# Editing a minibinder against a halobacterial PemK-like toxin

The target was a PemK-like, MazF-like toxin of a type II toxin-antitoxin system from Halobacteria.

Target sequence: MTRGQLPNRIRRGDVVWVEDPFGFDASDGTDDPDDHPYVIISTDAHPFHGTEYLAMLITTTERDEAIGVQDTDWEYGSLSKPSYISPWTVVTVKDSALFGYQGQLEPIVVDTAVEQLPPYVGL

Starting binder: NLSASQKAALLARALFKFIYKKAQKLYAEYIKEIKESGGGELSEEEIKKEVKKIVREELKTLKENAKKAVEEVKKSN

Predicted structure:
Amino acid sequence: MTRGQLPNRIRRGDVVWVEDPFGFDASDGTDDPDDHPYVIISTDAHPFHGTEYLAMLITTTERDEAIGVQDTDWEYGSLSKPSYISPWTVVTVKDSALFGYQGQLEPIVVDTAVEQLPPYVGL
Amino acid sequence: NLSASQKAALLARALFKFIYKKAQKLYAEYIKEIKESGGGELSEEEIKKEVKKIVREELKTLKENAKKAVEEVKKSN
């Protein structure tokens, strides 16, 4: 709920807020971009780590395919509404587009979300 | 008709979901046990922190076994 100051170093499992000038839900005719938090899933192995990250979308929409974030999944922080990681919604986020810090998720939930992805891309 | 790599990926998907569900079940059980045995002396935050440590240790071997099983499938064929 409360957004904090970004840490100096973004790490896998960090939940961040990202500027999205187009928004996923603008289809209802409004120009308001939807703010969604994203969980960082990439590590230092990313070729542009520090400037770019891979992240998965977090929403309030429950789906069987999504990974529900539990209270115990937070190392730090929390979200006030029931929240779900969407493993099929992977984006590159620029470090310069990050504007808020929500906390960090435990490795197990991030690992679980990431392991949903390979079959979606034919692995 | 799946490749060994594809089979390994599907196995990893299933095993990690299983481990995650087990983690949540263990967390709920240990919080309950601590509260029933006198956990009223500890704050909610202290209970959660202690339970997270216990659950992480219990799942350590299970995670390593899952990784080994996935690697064995990946090496098949």
């Amino acid at each position: 709920m409360t957004r904090g100051q970004l840490p100096n170093r973004i790490r896998r499992g960090d939940v961040v807020w990202v500027e999205d000038p187009f928004g996923f839900d603008a289809s209802d005719g409004t120009d308001d971009p939807d703010d969604h938090p994203y969980v960082i899933i990439s590590t230092d192995a990313h070729p542009f780590h520090g400037t770019e990250y891979l992240a998965m979308l977090i929403t309030t929409t429950e789906r069987d395919e999504a990974i529900g974030v539990q209270d115990t999944d937070w190392e730090y922080g929390s979200l006030s509404k029931p929240s779900y990681i969407s493993p099929w919604t992977v984006v590159t986020v620029k470090d310069s587009a990050l504007f808020g810090y929500q906390g960090q998720l435990e490795p197990i939930v991030v690992d679980t979300a990431v392991e949903q992805l390979p079959p979606y891309v034919g692995l | 008709n799946l490749s060994a790599s594809q089979k390994a990926a599907l196995l990893a998907r299933a095993l990690f979901k299983f481990i995650y569900k087990k983690a949540q079940k263990l967390y709920a059980e240990y919080i309950k046990e601590i509260k029933e045995s006198g956990g009223g002396e500890l704050s909610e935050e202290e209970i959660k922190k202690e339970v997270k440590k216990i659950v992480r240790e219990e799942l350590k071997t299970l995670k390593e076994n899952a990784k080994k099983a996935v690697e064995e499938v990946k090496k098949s064929n």

None of these binders was made or assayed, so every structure and binding effect is a prediction.

## Round 1: Q24R

Binder Gln24, on the first helix, lay against target Gln70 and hydrogen-bonded to Thr72 and Asp73. With arginine there, predicted affinity fell. Arg24 hydrogen-bonded to target Gln70 but lost both original bonds, probably a poor trade in this setting.

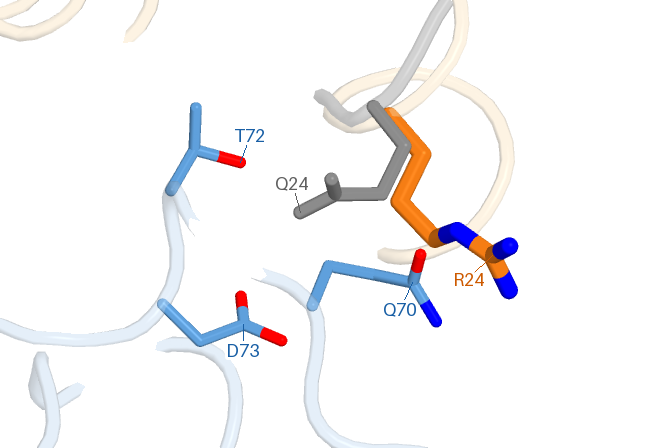
Q24R, with the old side chain gray, the new one orange, and target Gln70, Thr72 and Asp73 blue. The close-ups each come from a single predicted structure, whose polar contacts are dashed; only those that persist from model to model count as bonds in the text.

## Round 2: R13Y/Y27F

On the first helix, binder Arg13 touched target Pro119 and hydrogen-bonded to the Gln116 backbone, while Tyr27 rested on Thr72. The variant ranked far lower than the incumbent, the best design so far. It could not be placed reliably, leaving the new ring and the lost hydroxyl both suspect.

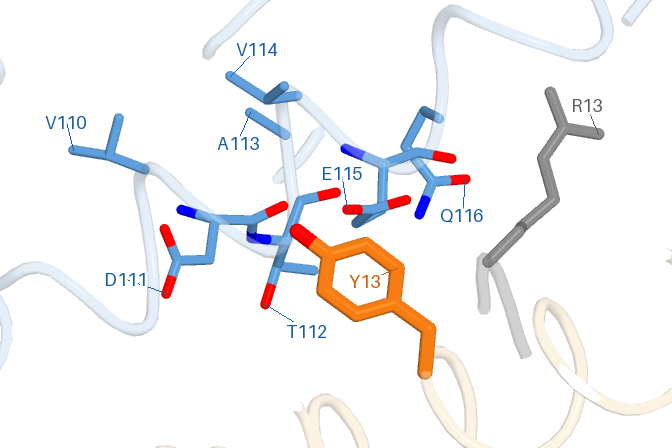
R13Y overlaid on the incumbent's pose, near target Glu115 and Gln116.

## Round 3: F16L/K48R

Binder Phe16 leaned on target Asp111 and Glu115, and Lys48, on the second helix, formed a salt bridge with Asp71. The pair was expected to reduce affinity. Its binding mode was uncertain. Arginine preserved the charge, so losing the broad ring seemed the likelier cost, though neither edit was tried alone.

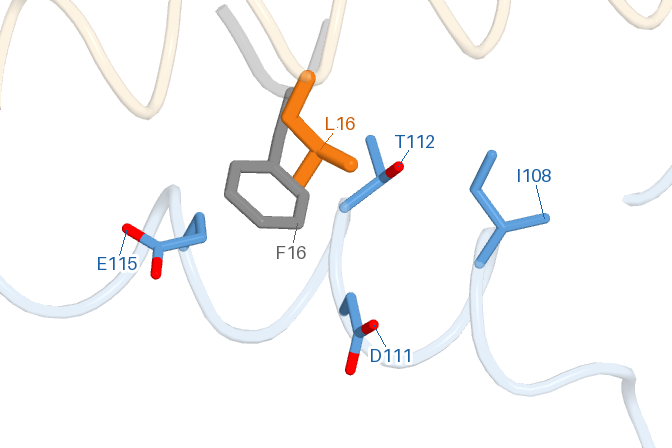
F16L beside target Ile108, Asp111, Thr112 and Glu115.

## Round 4: Y27L/R56N

Binder Tyr27 contacted target Thr72, and Arg56, on the second helix, paired with Glu75 and Glu106. Predicted affinity dropped sharply, and no dependable pose emerged. Short, neutral asparagine cannot form salt bridges, a plausible cause, but the change at 27 may also have mattered.

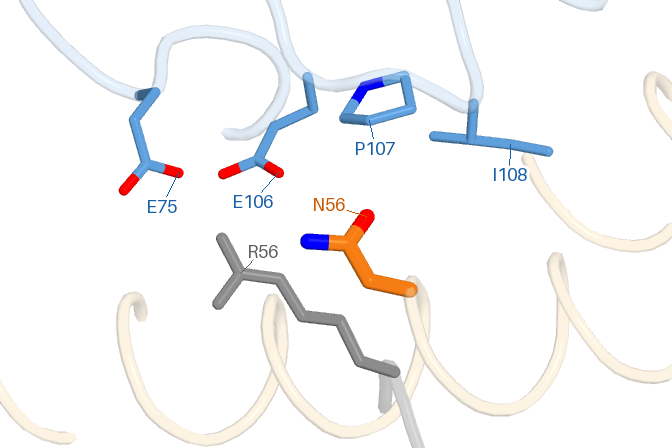
R56N overlaid on the incumbent's pose, near target Glu75 and Glu106.

## Round 5: K52N

Binder Lys52 touched target Thr72, hydrogen-bonded to the Trp74 backbone and formed a salt bridge with Glu106. Asparagine was inferior by the score. The modelled placement was doubtful, but this single edit suggested that the acidic patch favored lysine's reach and charge.

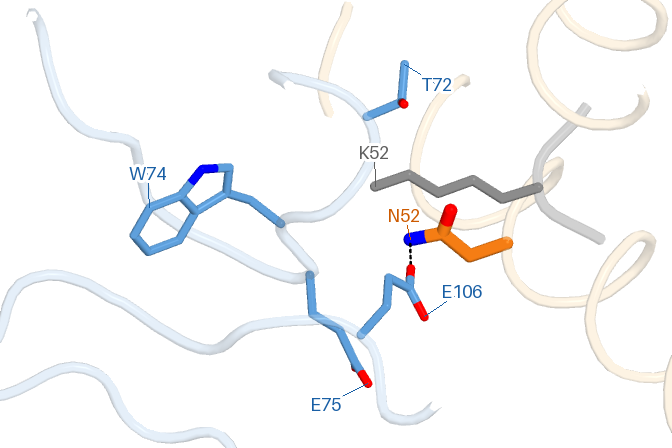
K52N among target Thr72, Trp74, Glu75 and Glu106.

## Round 6: Y27N/K63Y

Binder Tyr27 sat against target Thr72, while Lys63, on the second helix, only grazed Ile108. This combination ranked far lower. Without a trustworthy complex, the loss of a ring at 27 could not be separated from the loss of charge at 63.

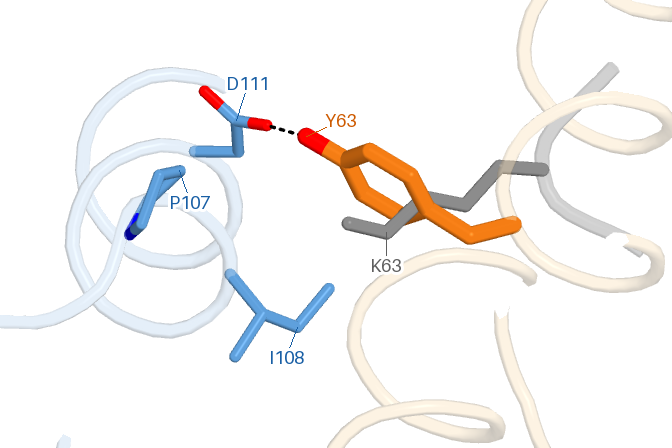
K63Y beside target Pro107, Ile108 and Asp111.

## Round 7: Q24R/R56F

Binder Gln24 hydrogen-bonded to target Thr72 and Asp73, and Arg56 bridged Glu75 and Glu106. Predicted affinity fell, with the pose unresolved. Phenylalanine offers carboxylates no charge partner, but Q24R had already ranked lower alone, so the cost of R56F was unclear.

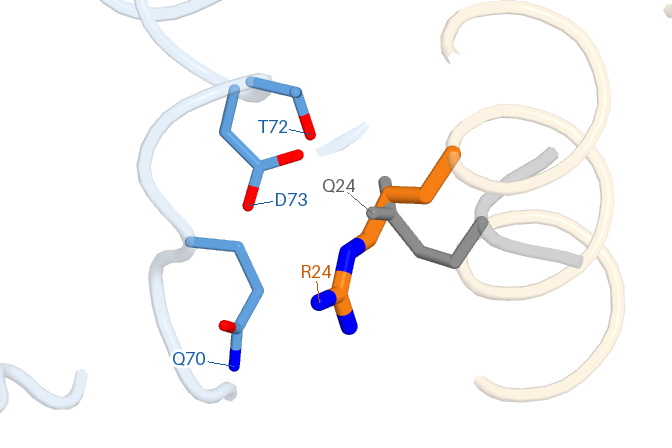
Q24R near target Gln70, Thr72 and Asp73.

## Round 8: L10F/K63Y

Binder Leu10 nestled against target Pro119, and Lys63 brushed Ile108. The double edit was expected to reduce affinity greatly and gave no reliable arrangement. K63Y had now appeared in two large losses, casting suspicion on it, although Phe10 might also have crowded the proline.

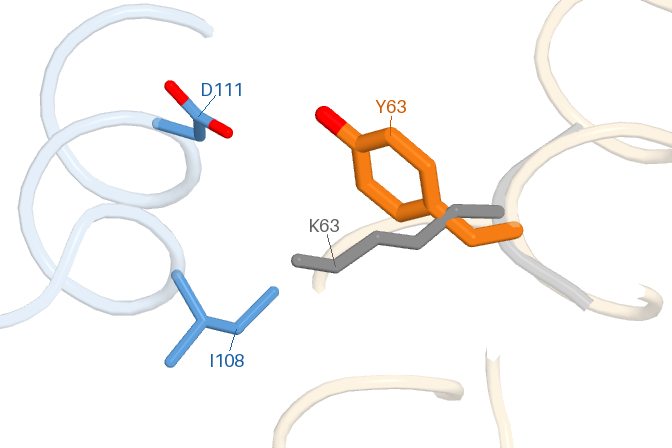
K63Y overlaid on the incumbent's pose, near target Ile108 and Asp111.

## Round 9: R13I/K63R

Binder Arg13 lay across target Gln116 and Pro119, while Lys63 made only glancing contact with Ile108. The result was far inferior by the score, and its pose was uncertain. K63R kept the charge, so branched isoleucine may have been the poorer fit, but no contacts established this.

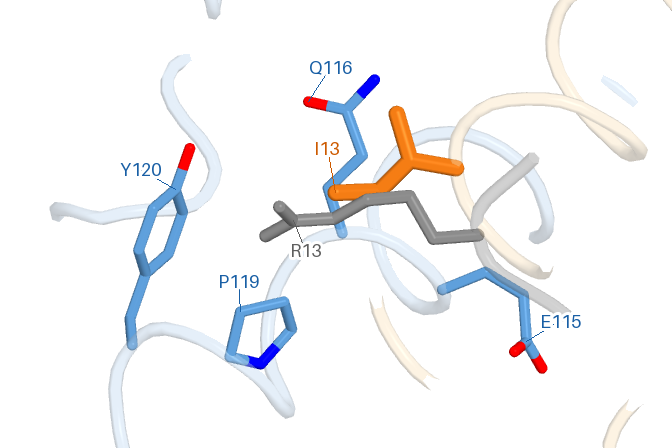
R13I beside target Glu115, Gln116, Pro119 and Tyr120.

## Round 10: Y20L/Q24L

Binder Tyr20 touched target Ile67, Ile108, Val109 and Thr112, and hydrogen-bonded to Asp73 and the Gly68 backbone. One turn along, Gln24 bonded to Thr72 and Asp73. Predicted affinity fell steeply, with no credible docking. Two leucines could offer Asp73 no side-chain hydrogen bond, perhaps leaving it unsatisfied.

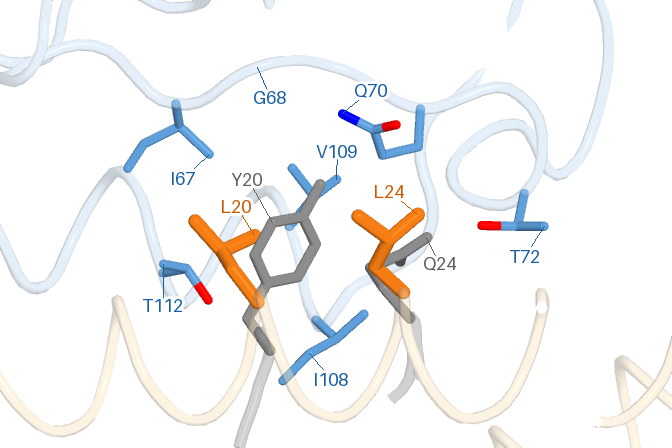
Y20L/Q24L overlaid on the incumbent's pose, near target Ile67, Gly68, Gln70, Thr72, Ile108, Val109 and Thr112.

## Round 11: Y20L

Binder Tyr20 spanned the target loop around Gly68 and the helix carrying Ile108. With only this residue changed, predicted affinity rose, and the variant became the incumbent.

Leu20 gave up tyrosine's hydrogen bonds but kept target Ile108, Val109 and Thr112. Binder Phe16 gained contact with Thr112 and Ile19 with Ile108, although Gln24 and Lys52 let go of Thr72. The smaller side chain probably let the helices settle together. The comparison also implicated Q24L in the previous round's loss.

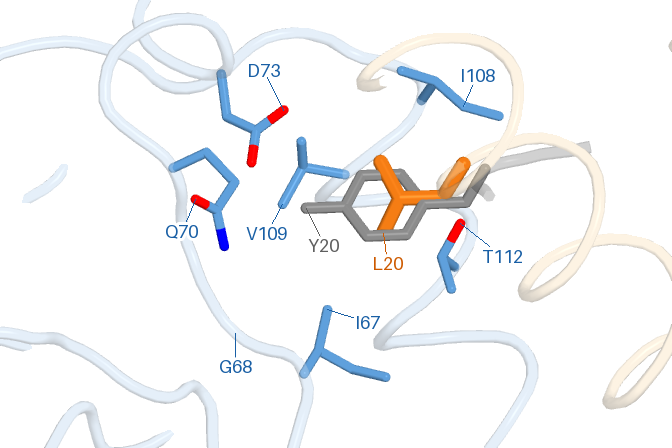
Y20L among target Ile67, Gly68, Asp73, Ile108, Val109 and Thr112.

## Round 12: S5Q/R13A

Binder Ser5 skimmed target Leu123, and Arg13 touched Pro119 and hydrogen-bonded to Gln116. The pair ranked higher and was carried forward.

Gln5 still only skimmed Leu123. Ala13 lost Pro119 but stayed against Gln116, keeping a hydrogen bond through its own backbone, and binder Gln24 gained a bond to the target Gly68 backbone. A small residue at 13 may have allowed a close approach that tyrosine and isoleucine did not, though S5Q could share the credit.

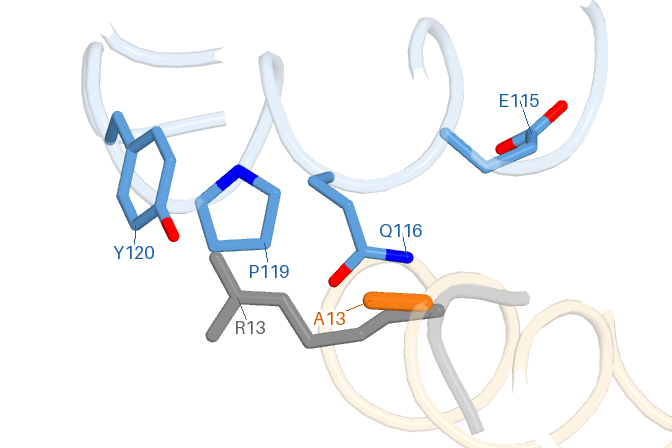
R13A beside target Glu115, Gln116, Pro119 and Tyr120.

## Round 13: L20T/Q24M

Binder Leu20 covered target Ile108, Val109 and Thr112, while Gln24 hydrogen-bonded to Gly68 and Asp73. These edits were expected to reduce affinity substantially, and the binder found no convincing position. Threonine offers less nonpolar surface and methionine lacks a donor, so both sites were plausibly mismatched.

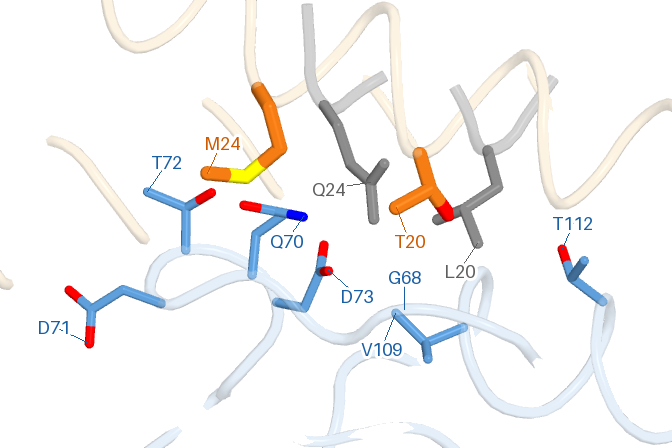
L20T/Q24M overlaid on the incumbent's pose, near target Gly68, Gln70, Asp73, Val109 and Thr112.

## Round 14: A13E/K52F

Binder Ala13 sat against target Gln116, and Lys52 engaged Glu106 and the Trp74 backbone. The variant was far inferior by the score, with an unreliable pose. Removing lysine's charge echoed K52N, while Glu13 may have been repelled by nearby target Glu115.

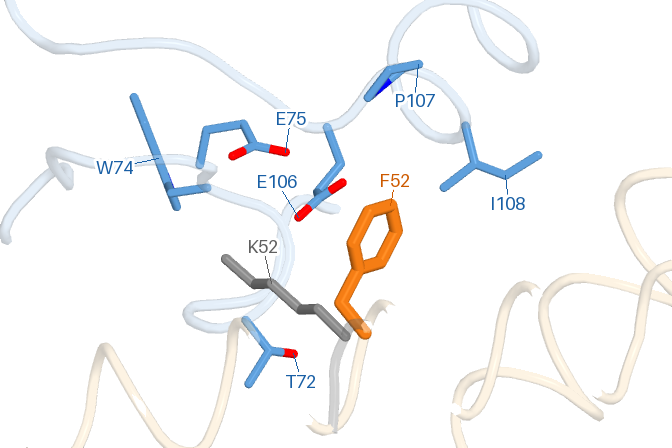
K52F overlaid on the incumbent's pose, near target Trp74, Glu75 and Glu106.

## Round 15: A9S/F18L

Binder Ala9 touched target Pro119, whereas Phe18 had no lasting target contact. The pair was expected to enhance affinity and became the incumbent. Ser9 kept the proline contact and added a hydrogen bond to the backbone of target Leu123. That bond was the likely benefit, although Leu18, still off the interface, could have acted indirectly.

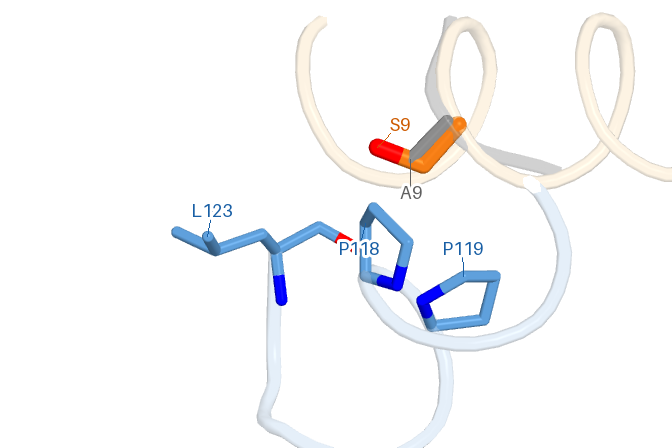
A9S beside target Pro118, Pro119 and Leu123.

## Round 16: Q24R/E33Q

Binder Gln24 touched target Gln70 and hydrogen-bonded to Gly68 and Asp73, while Glu33 made no consistent contact. The variant was superior by the score, and both edits were kept.

Arg24 retained the Gly68 bond and formed a salt bridge with Asp73, though binder Lys17 lost target Asp64 and Ile67. Neither Arg24 bond had appeared in round 1, when Tyr20 was bonding to those same partners. Y20L had perhaps freed them for arginine. Gln33 remained out of contact, but removing a negative charge may have helped against this acidic target.

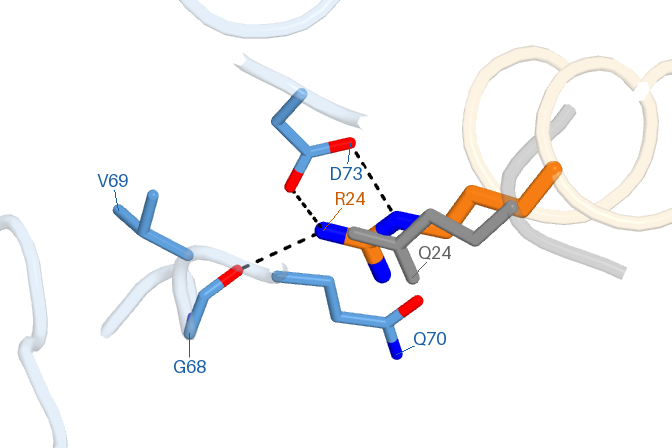
Q24R among target Gly68, Val69, Gln70 and Asp73.

## Round 17: S9A/R24Q

Binder Ser9 hydrogen-bonded to the target Leu123 backbone, and Arg24 held Gly68 and Asp73. Reverting both lowered predicted affinity, so the incumbent stood.

Ala9 lost the Leu123 bond, and Gln24 lost Gly68 and made only a hydrogen bond in place of the Asp73 salt bridge. Binder Lys17 recovered its loop contacts, but Gln6 slipped off Leu123. Since Leu18 and Gln33 remained, at least one of Ser9 and Arg24 evidently contributed.

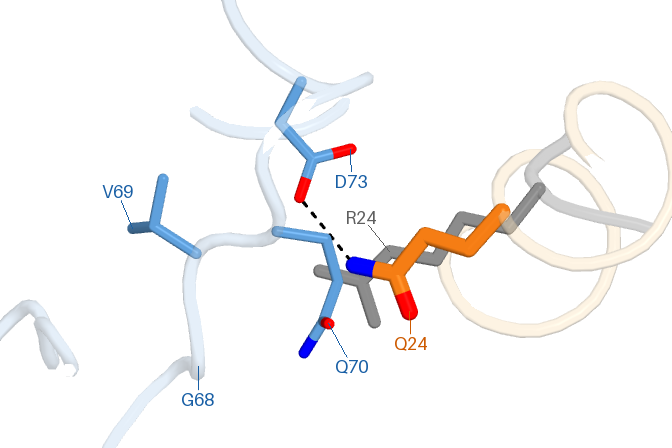
R24Q among target Gly68, Val69, Gln70 and Asp73.

## The resulting design

The best design came from round 16 and carried S5Q/A9S/R13A/F18L/Y20L/Q24R/E33Q. It ranked far higher than the start, with a confidently modelled interface.

Final binder: NLSAQQKASLLAAALFKLILKKARKLYAEYIKQIKESGGGELSEEEIKKEVKKIVREELKTLKENAKKAVEEVKKSN

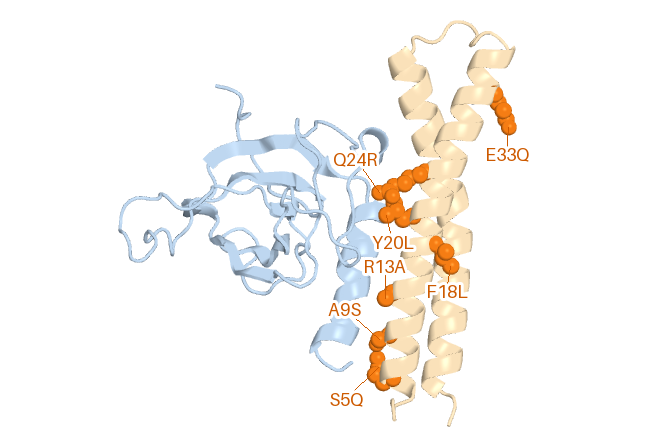
The final complex, with the target pale blue, the binder pale orange and the changed side chains as orange spheres.

## What the predictions favored for this target

At the centre, the models favored nonpolar side chains against target Ile108, Val109 and Thr112. Binder Leu20, the only gain isolated by a single edit, sat there, supported by Phe16, Ile19 and Leu59. Toward the target's C-terminus, they favored a small residue at binder position 13 facing Gln116, serine at 9 bonding to the Leu123 backbone, and Leu10 against Pro119.

The acidic rim favored long, positive side chains. Binder Arg24 paired with target Asp73, Lys52 with Glu106, Arg56 with Glu75 and Glu106, and Lys63 with Asp111. Arg24 was favored only in a later background that included Leu20.

The predictions argued against removing the charge at binder position 52 and against nonpolar residues at 24. Variants that neutralized 56 or 63, replaced Phe16 or Tyr27, or put tyrosine, isoleucine or glutamate at 13 also ranked lower, but each carried a second edit, so those warnings were less certain.